User: A cysteine on a helix marks the site where this antibody Fv is modelled against its target, the HicB-like antitoxin of toxin-antitoxin system domain-containing protein from Candidatus Magnetobacterium casensis.

Target: MLLLKILAKQGIIAESRDYKVLMKLDGGEMREVILYPGEDGYWVVECPSLPGCVSQGKTKKEAIKNIKEAISCYIHALEEDNLPVPKEKFEVSVVVI

Starting Fv: VH: EVQLVESGGGLVKPGGSLKLSCAASGFTFKYYNMSWVRQTPEKRLELVAHIGAVSGETYYPDTVKGRFTISRDNAKNTLYLQMSSLKSEDTAMYYCTRFFMGRLIFVYWGQGTTLTVSS VL: DIVMTQSHKFMSTSVGDRVSITCKASQDIGNNLAWYQQRPGQSPKLLIYSASSRNTGVPDRFTGSGSGTDFTFTISSVQAEDLAVYYCQQDYGNTATFGGGTKLEIK

Modelled complex:
């Protein structure tokens, strides 16, 4: 299993448990996302299989909605540019340090 | 063909304000993260800001944070940079850039627009 | 902040020569490094991303190598049109910082 180092404020990420979410996209494709608290009460969500695909929301629900749309745009941009779409490998793990 | 056309540069006194625009064409604008990169008279390249495709999440380096605001209008295919409290150190050629989605890599650059901040 | 250092500000060479330009990162950035060419009077142009991947349309004479902190950009047989400034840039995390540039002069 590949260890993923979660980057944000160091202490906050190390204390986050059960924030891995499996997301079903339109068309049935599955993507793992990581949801954690950010600055000023916002929730940050990122998709590790799509490097740099990050979003946020004032609530967990809003953040999840936003990352779903961001993943769609990310994939459409790759397809428009004729670039390969990275496959989901289901390798995300959250560990207690 | 991907095109990015910057406009709105000019001469401004210290403390002044100016808004830059970038007209985009040849790609589906709303899918892509966009940024502003500037080149100083010493030929140094510096990221000024970037903005997310849909959620509009923004980033600013400390040198401009609080003074500059990046924004976009997806309906008009236009990127903006509102600059205020301008300093002489802000004198540069400002490029609109489109990057590879999710990567802070600048695939396409406009021709640039020049800002000069001088007394 | 991640500081990118190009130790040579200029390099002089002749057409047909092999030339290498170095770039050093202040911390391990993996392969998150790009190289740009800027010809006189033009905007920068992406040549290499992910340390060694050529962008579409970039000639085979341009190569990149390295990982971690030490990176090299090589032109295997310099052409007259390669007169330009070459910049490295890290794309590790949510920032981008550039090296100071290396100007290649053709004799």
């Amino acid at each position: 299993m590949l260890l993923l180092k979660i980057l944000a404020k160091q202490g906050i990420i190390a204390e986050s448990r059960d924030y891995k979410v499996l997301m079903k996209l339109d068309g049935g494709e599955m993507r793992e996302v990581i949801l954690y608290p950010g600055e000023d009460g916002y929730w940050v969500v990122e998709c590790p299989s799509l490097p740099g695909c990050v979003s946020q929301g004032k609530t967990k629900k809003e953040a999840i909605k936003n990352i779903k749309e961001a993943i769609s745009c990310y994939i459409h941009a790759l397809e428009e540019d004729n670039l390969p779409v990275p496959k989901e490998k289901f390798e995300v793990s959250v560990v207690v340090i | 063909e991907v095109q990015l056309v910057e406009s709105g540069g000019g001469l401004v006194k210290p403390g002044g304000s100016l808004k830059l625009s970038c007209a985009a064409s040849g790609f589906t604008f709303k899918y892509y993260n966009m940024s502003w990169v500037r080149q100083t008279p010493e030929k140094r390249l510096e990221l000024v800001a970037h903005i997310g495709a849909v959620s509009g999440e923004t980033y600013y380096p400390d040198t401009v944070k609080g003074r500059f605001t990046i924004s976009r209008d997806n309906a008009k295919n236009t990127l903006y940079l509102q600059m205020s409290s301008l300093k002489s150190e802000d004198t540069a050629m400002y490029y609109c850039t489109r990057f590879f989605m999710g990567r802070l890599i600048f695939v396409y650059w406009g021709q640039g627009t020049t800002l000069t901040v001088s007394s | 902040d991640i500081v990118m250092t190009q130790s040579h500000k200029f390099m002089s060479t002749s057409v047909g020569d092999r030339v290498s330009i170095t770039c050093k990162a202040s911390q391990d950035i993996g392969n998150n490094l790009a190289w740009y060419q800027q010809r006189p009077g033009q905007s920068p142009k992406l040549l290499i991303y992910s340390a060694s991947s050529r962008n579409t349309g970039v000639p085979d004479r341009f190569t990149g190598s390295g990982s971690g902190t030490d990176f090299t950009f090589t032109i295997s047989s310099v052409q007259a049109e390669d007169l330009a400034v070459y910049y490295c840039q890290q794309d590790y995390g949510n920032t981008a910082t550039f090296g100071g540039g290396t100007k290649l002069e053709i004799k």

How do they meet?

Reply: All structures and binding effects here come from structure prediction, not from experiments. HC and LC denote the antibody's heavy and light chains, each numbered sequentially. HC Thr28, Tyr31, Tyr32 and Arg98 meet the target's helical stretch from Cys73 to Asp81, with HC Arg98 forming a salt bridge to Asp81. CDR-H2 reaches Gln56 on a target strand.

User: What do HC Y32L and F100T do together?

Reply: HC Tyr32 lies against target Ala77, Glu80 and Asp81, hydrogen bonding to both acids, while HC Phe100 rests on target Leu83. Predicted binding is greatly reduced. No reliable pose emerges, so neither edit can be singled out.

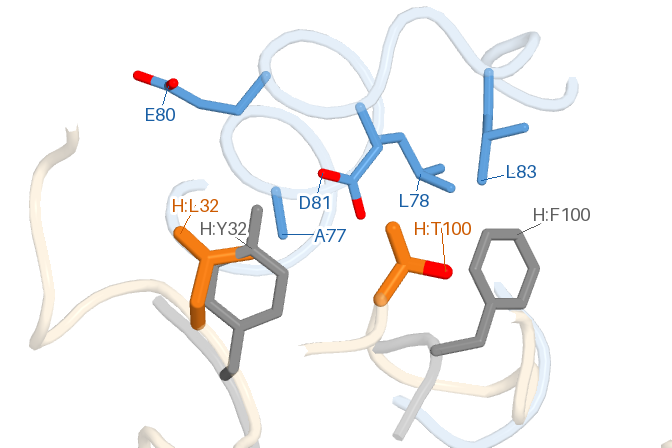
HC Y32L and F100T, with old side chains gray and new ones orange, beside target Ala77, Glu80, Asp81 and Leu83 in blue. Throughout, dashed lines are the polar contacts of just the one model drawn; the discussion ignores those that don't recur across predictions.

User: And HC Y32M alone?

Reply: This replaces the same tyrosine at the two target acids, and the predicted loss is large. The pose is again uncertain, but methionine lacks the ring and hydroxyl that probably anchor this spot.

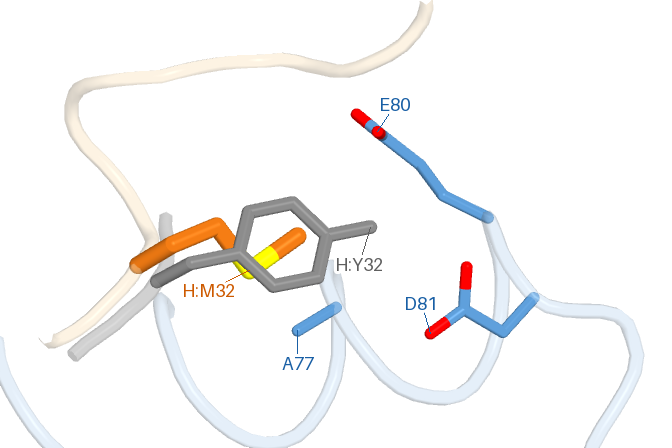
HC Y32M beside target Ala77, Glu80 and Asp81.

User: What about HC Y31N with Y32I?

Reply: HC Tyr31 covers target Cys73, His76 and Ala77, next to the patch under HC Tyr32. The design is far inferior by the score and has no dependable pose. Losing HC Tyr32 could be enough, leaving the effect of Y31N unknown.

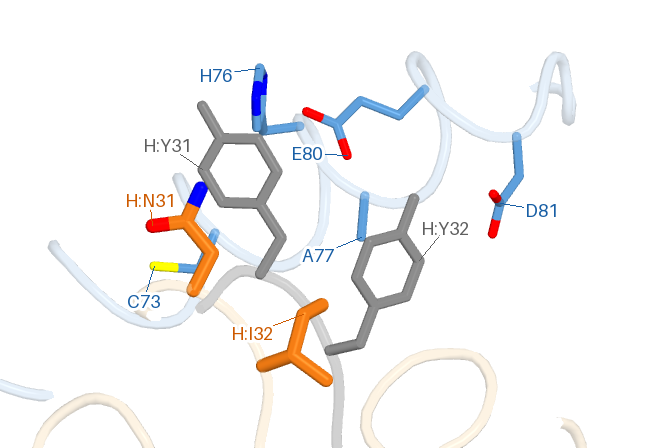
HC Y31N and Y32I along target Cys73, His76, Ala77, Glu80 and Asp81.

User: How do HC G56L and M101T fare?

Reply: HC Gly56 has no stable contact, and HC Met101 makes a backbone hydrogen bond to target Tyr74. Predicted binding is improved, making this the current lead. HC Thr101 nestles against target Tyr74, Ala77 and Leu78, while HC Leu56 finds no lasting partner. A short, branched residue may fit the helix better, though the edits are not tested separately.

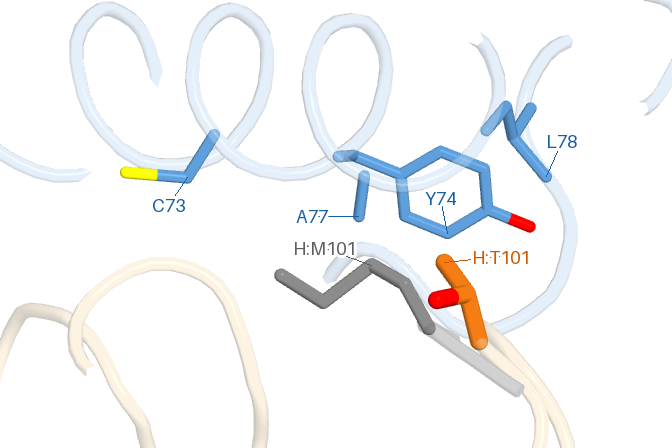
HC M101T near target Tyr74, Ala77 and Leu78.

User: What happens with HC E57L?

Reply: In the current lead, HC Glu57 only grazes target Val54, Ser55 and Gln56. The edit is expected to enhance affinity and is kept. Leucine settles against all three, and contacts form between HC Ser55 and target Ser55, and between HC Tyr32 and target Asp81. This strand seems to prefer a nonpolar partner to a charge that is costly to bury.

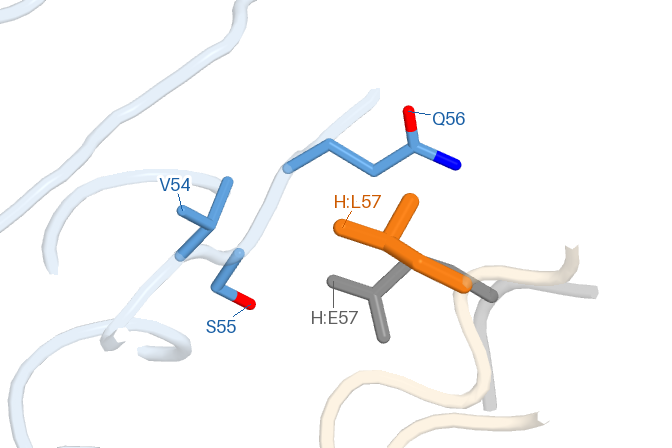
HC E57L beside target Val54, Ser55 and Gln56.

User: And HC L57S?

Reply: Replacing the leucine on those three strand residues brings a large predicted loss, so it stays. Serine holds no consistent contact, and HC Tyr32 loses its packing against target Asp81. Removing the charge is apparently insufficient without nonpolar bulk that reaches the strand.

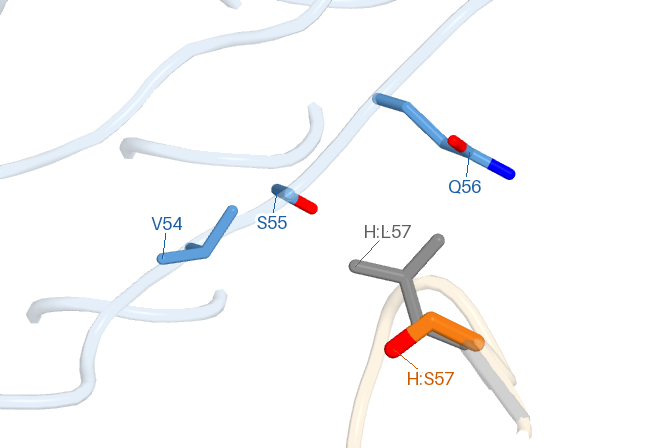
HC L57S beside target Val54, Ser55 and Gln56.

User: What does HC G102Y do?

Reply: HC Gly102 brushes target Pro51, Gly52 and Tyr74. Predicted binding is sharply reduced, although the new ring lies against target Pro51 and Tyr74. The contacts do not explain this; perhaps the loop needs glycine's small size or backbone freedom.

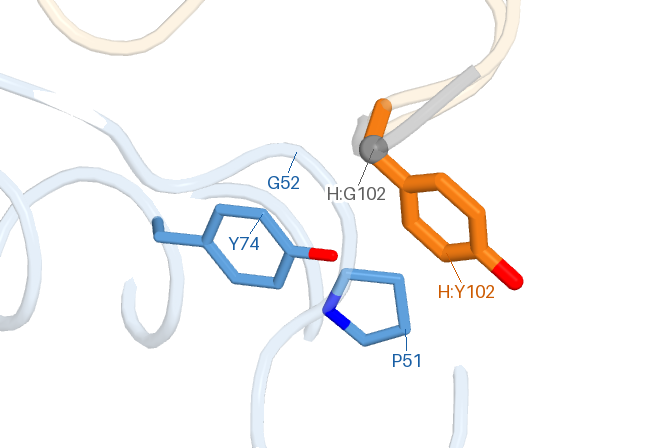
HC G102Y near target Pro51, Gly52 and Tyr74.

User: How about HC G102R?

Reply: Exchanging the same lightly touching glycine for arginine is expected to reduce affinity greatly. Arginine meets target Gly52 and Tyr74, but HC Leu57 loses target Val54. Bulk here may disturb the fit elsewhere.

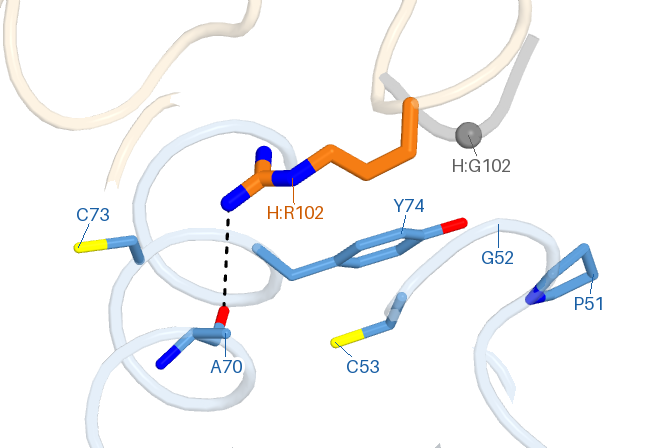
HC G102R near target Pro51, Gly52, Cys73 and Tyr74.

User: What of HC F27S with LC N94W?

Reply: HC Phe27 skims target Glu80, and LC Asn94 has no regular partner. The design is inferior by the score and is dropped. Serine still skims Glu80, while tryptophan only just reaches target Leu2 and Val54. HC Tyr32 loses a hydrogen bond to the target's Ala77 backbone, possibly because the phenylalanine supports CDR-H1.

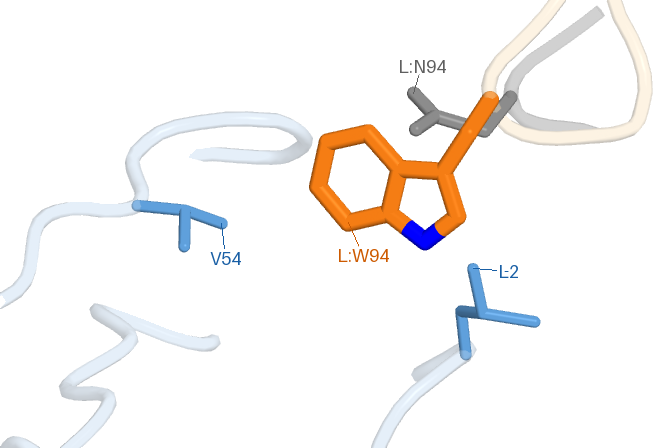
LC N94W near target Leu2 and Val54.

User: And HC S55G with F100L?

Reply: HC Ser55 contacts target Ser55, and HC Phe100 contacts target Leu83. The result is a predicted gain, and both edits join the current lead. Glycine gives up its contact, leucine hardly reaches Leu83, and HC Val54 leaves target Cys73, while HC Leu56 gains target Asn66. CDR-H2 may settle differently, but the contacts offer no clear explanation.

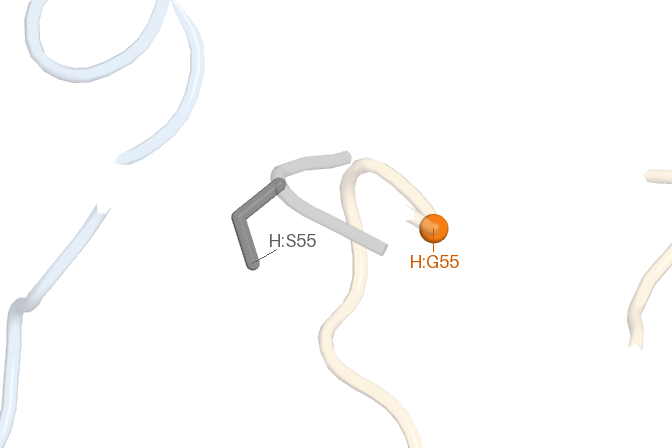
HC S55G, with the old binder laid onto the new pose and no target residue close enough to draw.

User: What follows from HC L57F and T101H?

Reply: HC Leu57 covers target Val54 through Gln56, and HC Thr101 sits against target Tyr74, Ala77 and Leu78. Predicted binding is much reduced. Phenylalanine trades target Gln56 for Val44, and histidine loses Tyr74. New hydrogen bonds, from histidine to target Asp81 and from the HC Leu56 backbone to target Gln56, do not compensate. Either ring may be too bulky.

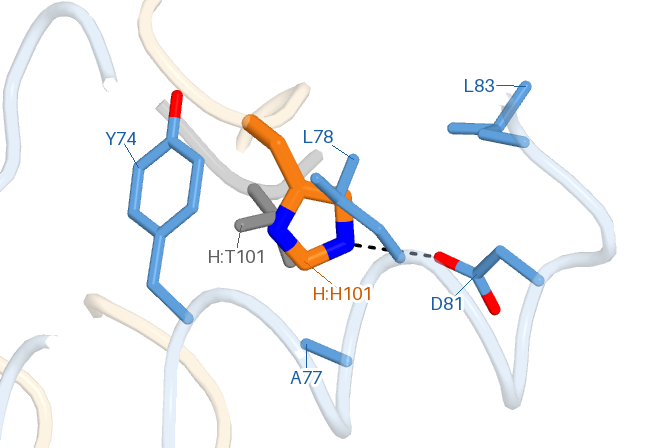
HC T101H among target Tyr74, Ala77, Leu78 and Asp81.

User: How do HC F27Y and G102L compare?

Reply: HC Phe27 grazes target Glu80, as HC Gly102 does target Pro51, Gly52 and Tyr74. This design is far inferior to the current lead by the score. The tyrosine's contact stays marginal; leucine reaches target Tyr74 and Leu78, but HC Thr101 loses target Ala77. Crowding in CDR-H3 is plausible, though F27Y may contribute.

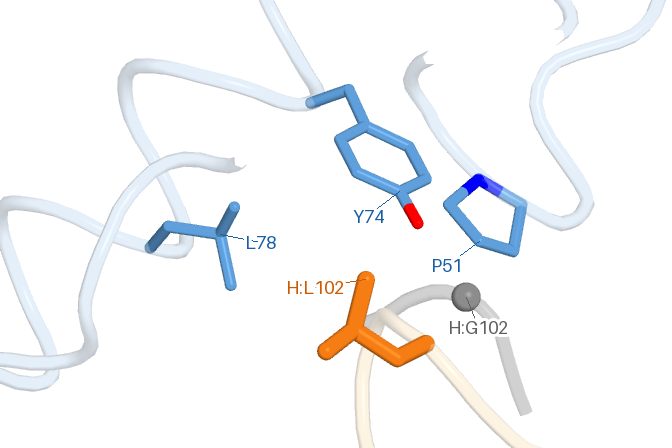
HC G102L near target Pro51, Tyr74 and Leu78.

User: What about HC G52D and V54I?

Reply: HC Gly52 has no persistent contact, and HC Val54 rests on target Glu69 and Ala70. The pair is expected to enhance affinity and is carried forward. Aspartate finds no steady partner, isoleucine keeps only Glu69, and HC Leu57 loses target Ser55. These contacts leave the gain unexplained.

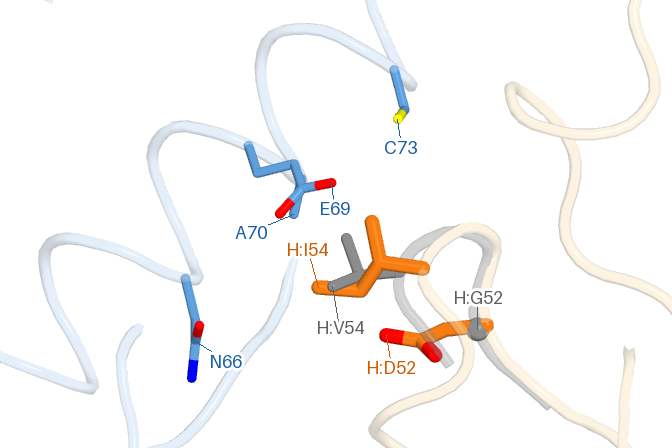
HC G52D and V54I with target Asn66, Glu69, Ala70 and Cys73.

User: And HC T28D with Y32L?

Reply: HC Thr28 hydrogen bonds to target Glu80 through both backbone and side chain, while HC Tyr32 bonds to target Glu80, Asp81 and the Ala77 backbone. A large predicted loss follows. Aspartate retains only the backbone bond, leucine touches only Ala77, and HC Tyr31 loses Ala77. Removing two donors while adding negative charge probably suits this acidic patch poorly.

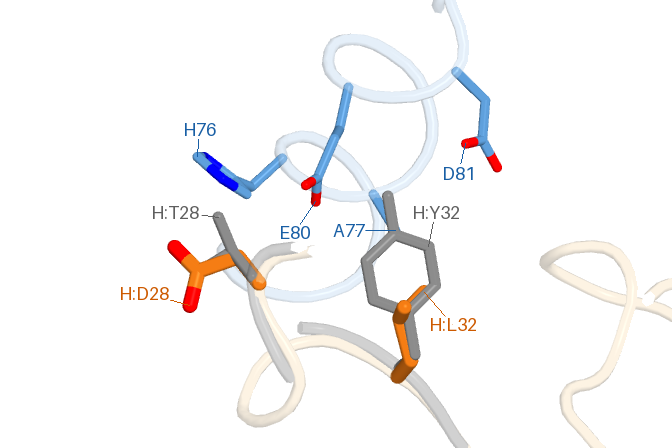
HC T28D and Y32L beside target His76, Ala77, Glu80 and Asp81.

User: What do HC T28I and G102E give?

Reply: They replace the threonine bonded to target Glu80 and the glycine near target Pro51, Gly52 and Tyr74. Predicted binding is strongly reduced. Isoleucine leans on Glu80 and keeps the backbone bond, but has no hydroxyl, while glutamate lies against Tyr74. The missing hydrogen bond, the missing glycine or both could be responsible.

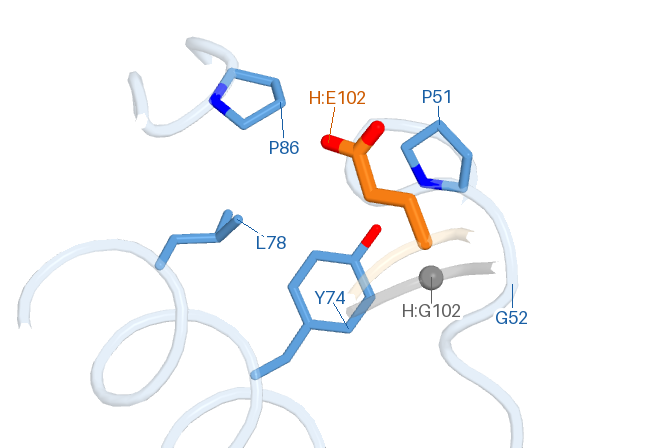
HC G102E near target Pro51, Gly52, Tyr74 and Leu78.

User: How about HC T101F with G102M?

Reply: HC Thr101 contacts target Tyr74, Ala77 and Leu78, with HC Gly102 also at the edge of Tyr74. The design is inferior by the score. Both new residues engage only Tyr74 and the pose shifts, suggesting that the antibody moves to accommodate them.

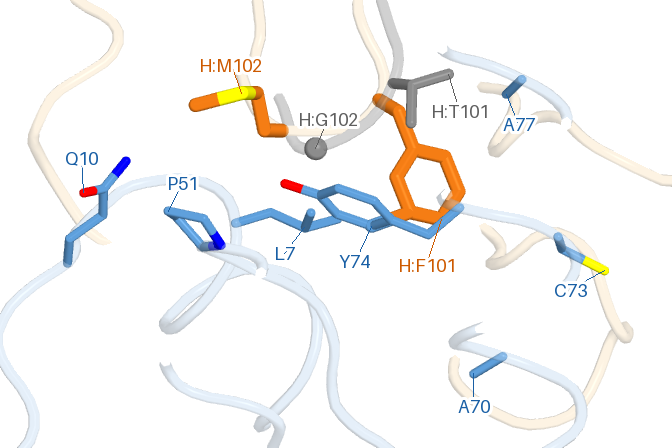
HC T101F and G102M with target Pro51, Cys73, Tyr74 and Ala77.

User: Which design is best overall?

Reply: The one carrying HC G52D, V54I, S55G, G56L, E57L, F100L and M101T. Its predicted binding is greatly improved over the start, and its interface is modelled with confidence.

Final Fv: VH: EVQLVESGGGLVKPGGSLKLSCAASGFTFKYYNMSWVRQTPEKRLELVAHIDAIGLLTYYPDTVKGRFTISRDNAKNTLYLQMSSLKSEDTAMYYCTRFLTGRLIFVYWGQGTTLTVSS VL: DIVMTQSHKFMSTSVGDRVSITCKASQDIGNNLAWYQQRPGQSPKLLIYSASSRNTGVPDRFTGSGSGTDFTFTISSVQAEDLAVYYCQQDYGNTATFGGGTKLEIK

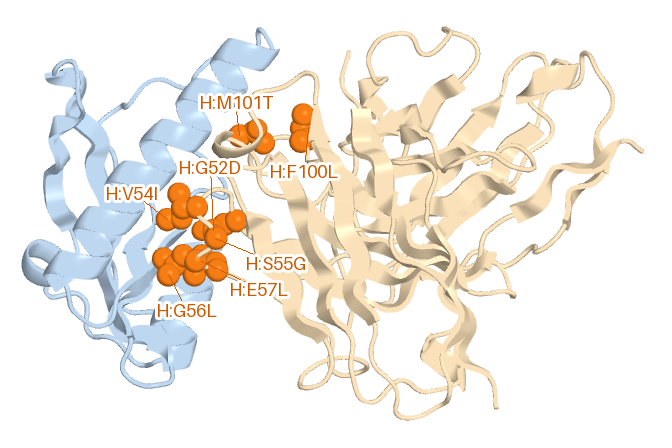
The whole complex, with the target pale blue, the binder pale orange and side chains that differ from the start as orange spheres.

User: What does this target want from a binder?

Reply: The predictions favor hydrogen bond donors and a positive charge at target Glu80 and Asp81, supplied by HC Thr28, Tyr32 and Arg98. Along the helix, they favor compact HC Thr101 against target Tyr74, Ala77 and Leu78, with HC Tyr31 and Ala53 covering target Cys73. Aliphatic CDR-H2 residues complete the surface: HC Ile54 on target Glu69, HC Leu56 on target Gln56 and Asn66, and HC Leu57 on target Val54 and Gln56. LC Tyr92 adds a hydrogen bond to target Lys5.

They disfavor replacing HC Tyr32, putting serine or glutamate at HC position 57, and enlarging HC Gly102. Paired edits also argue, less directly, against rings at HC position 101 and against losing the HC Thr28 hydroxyl.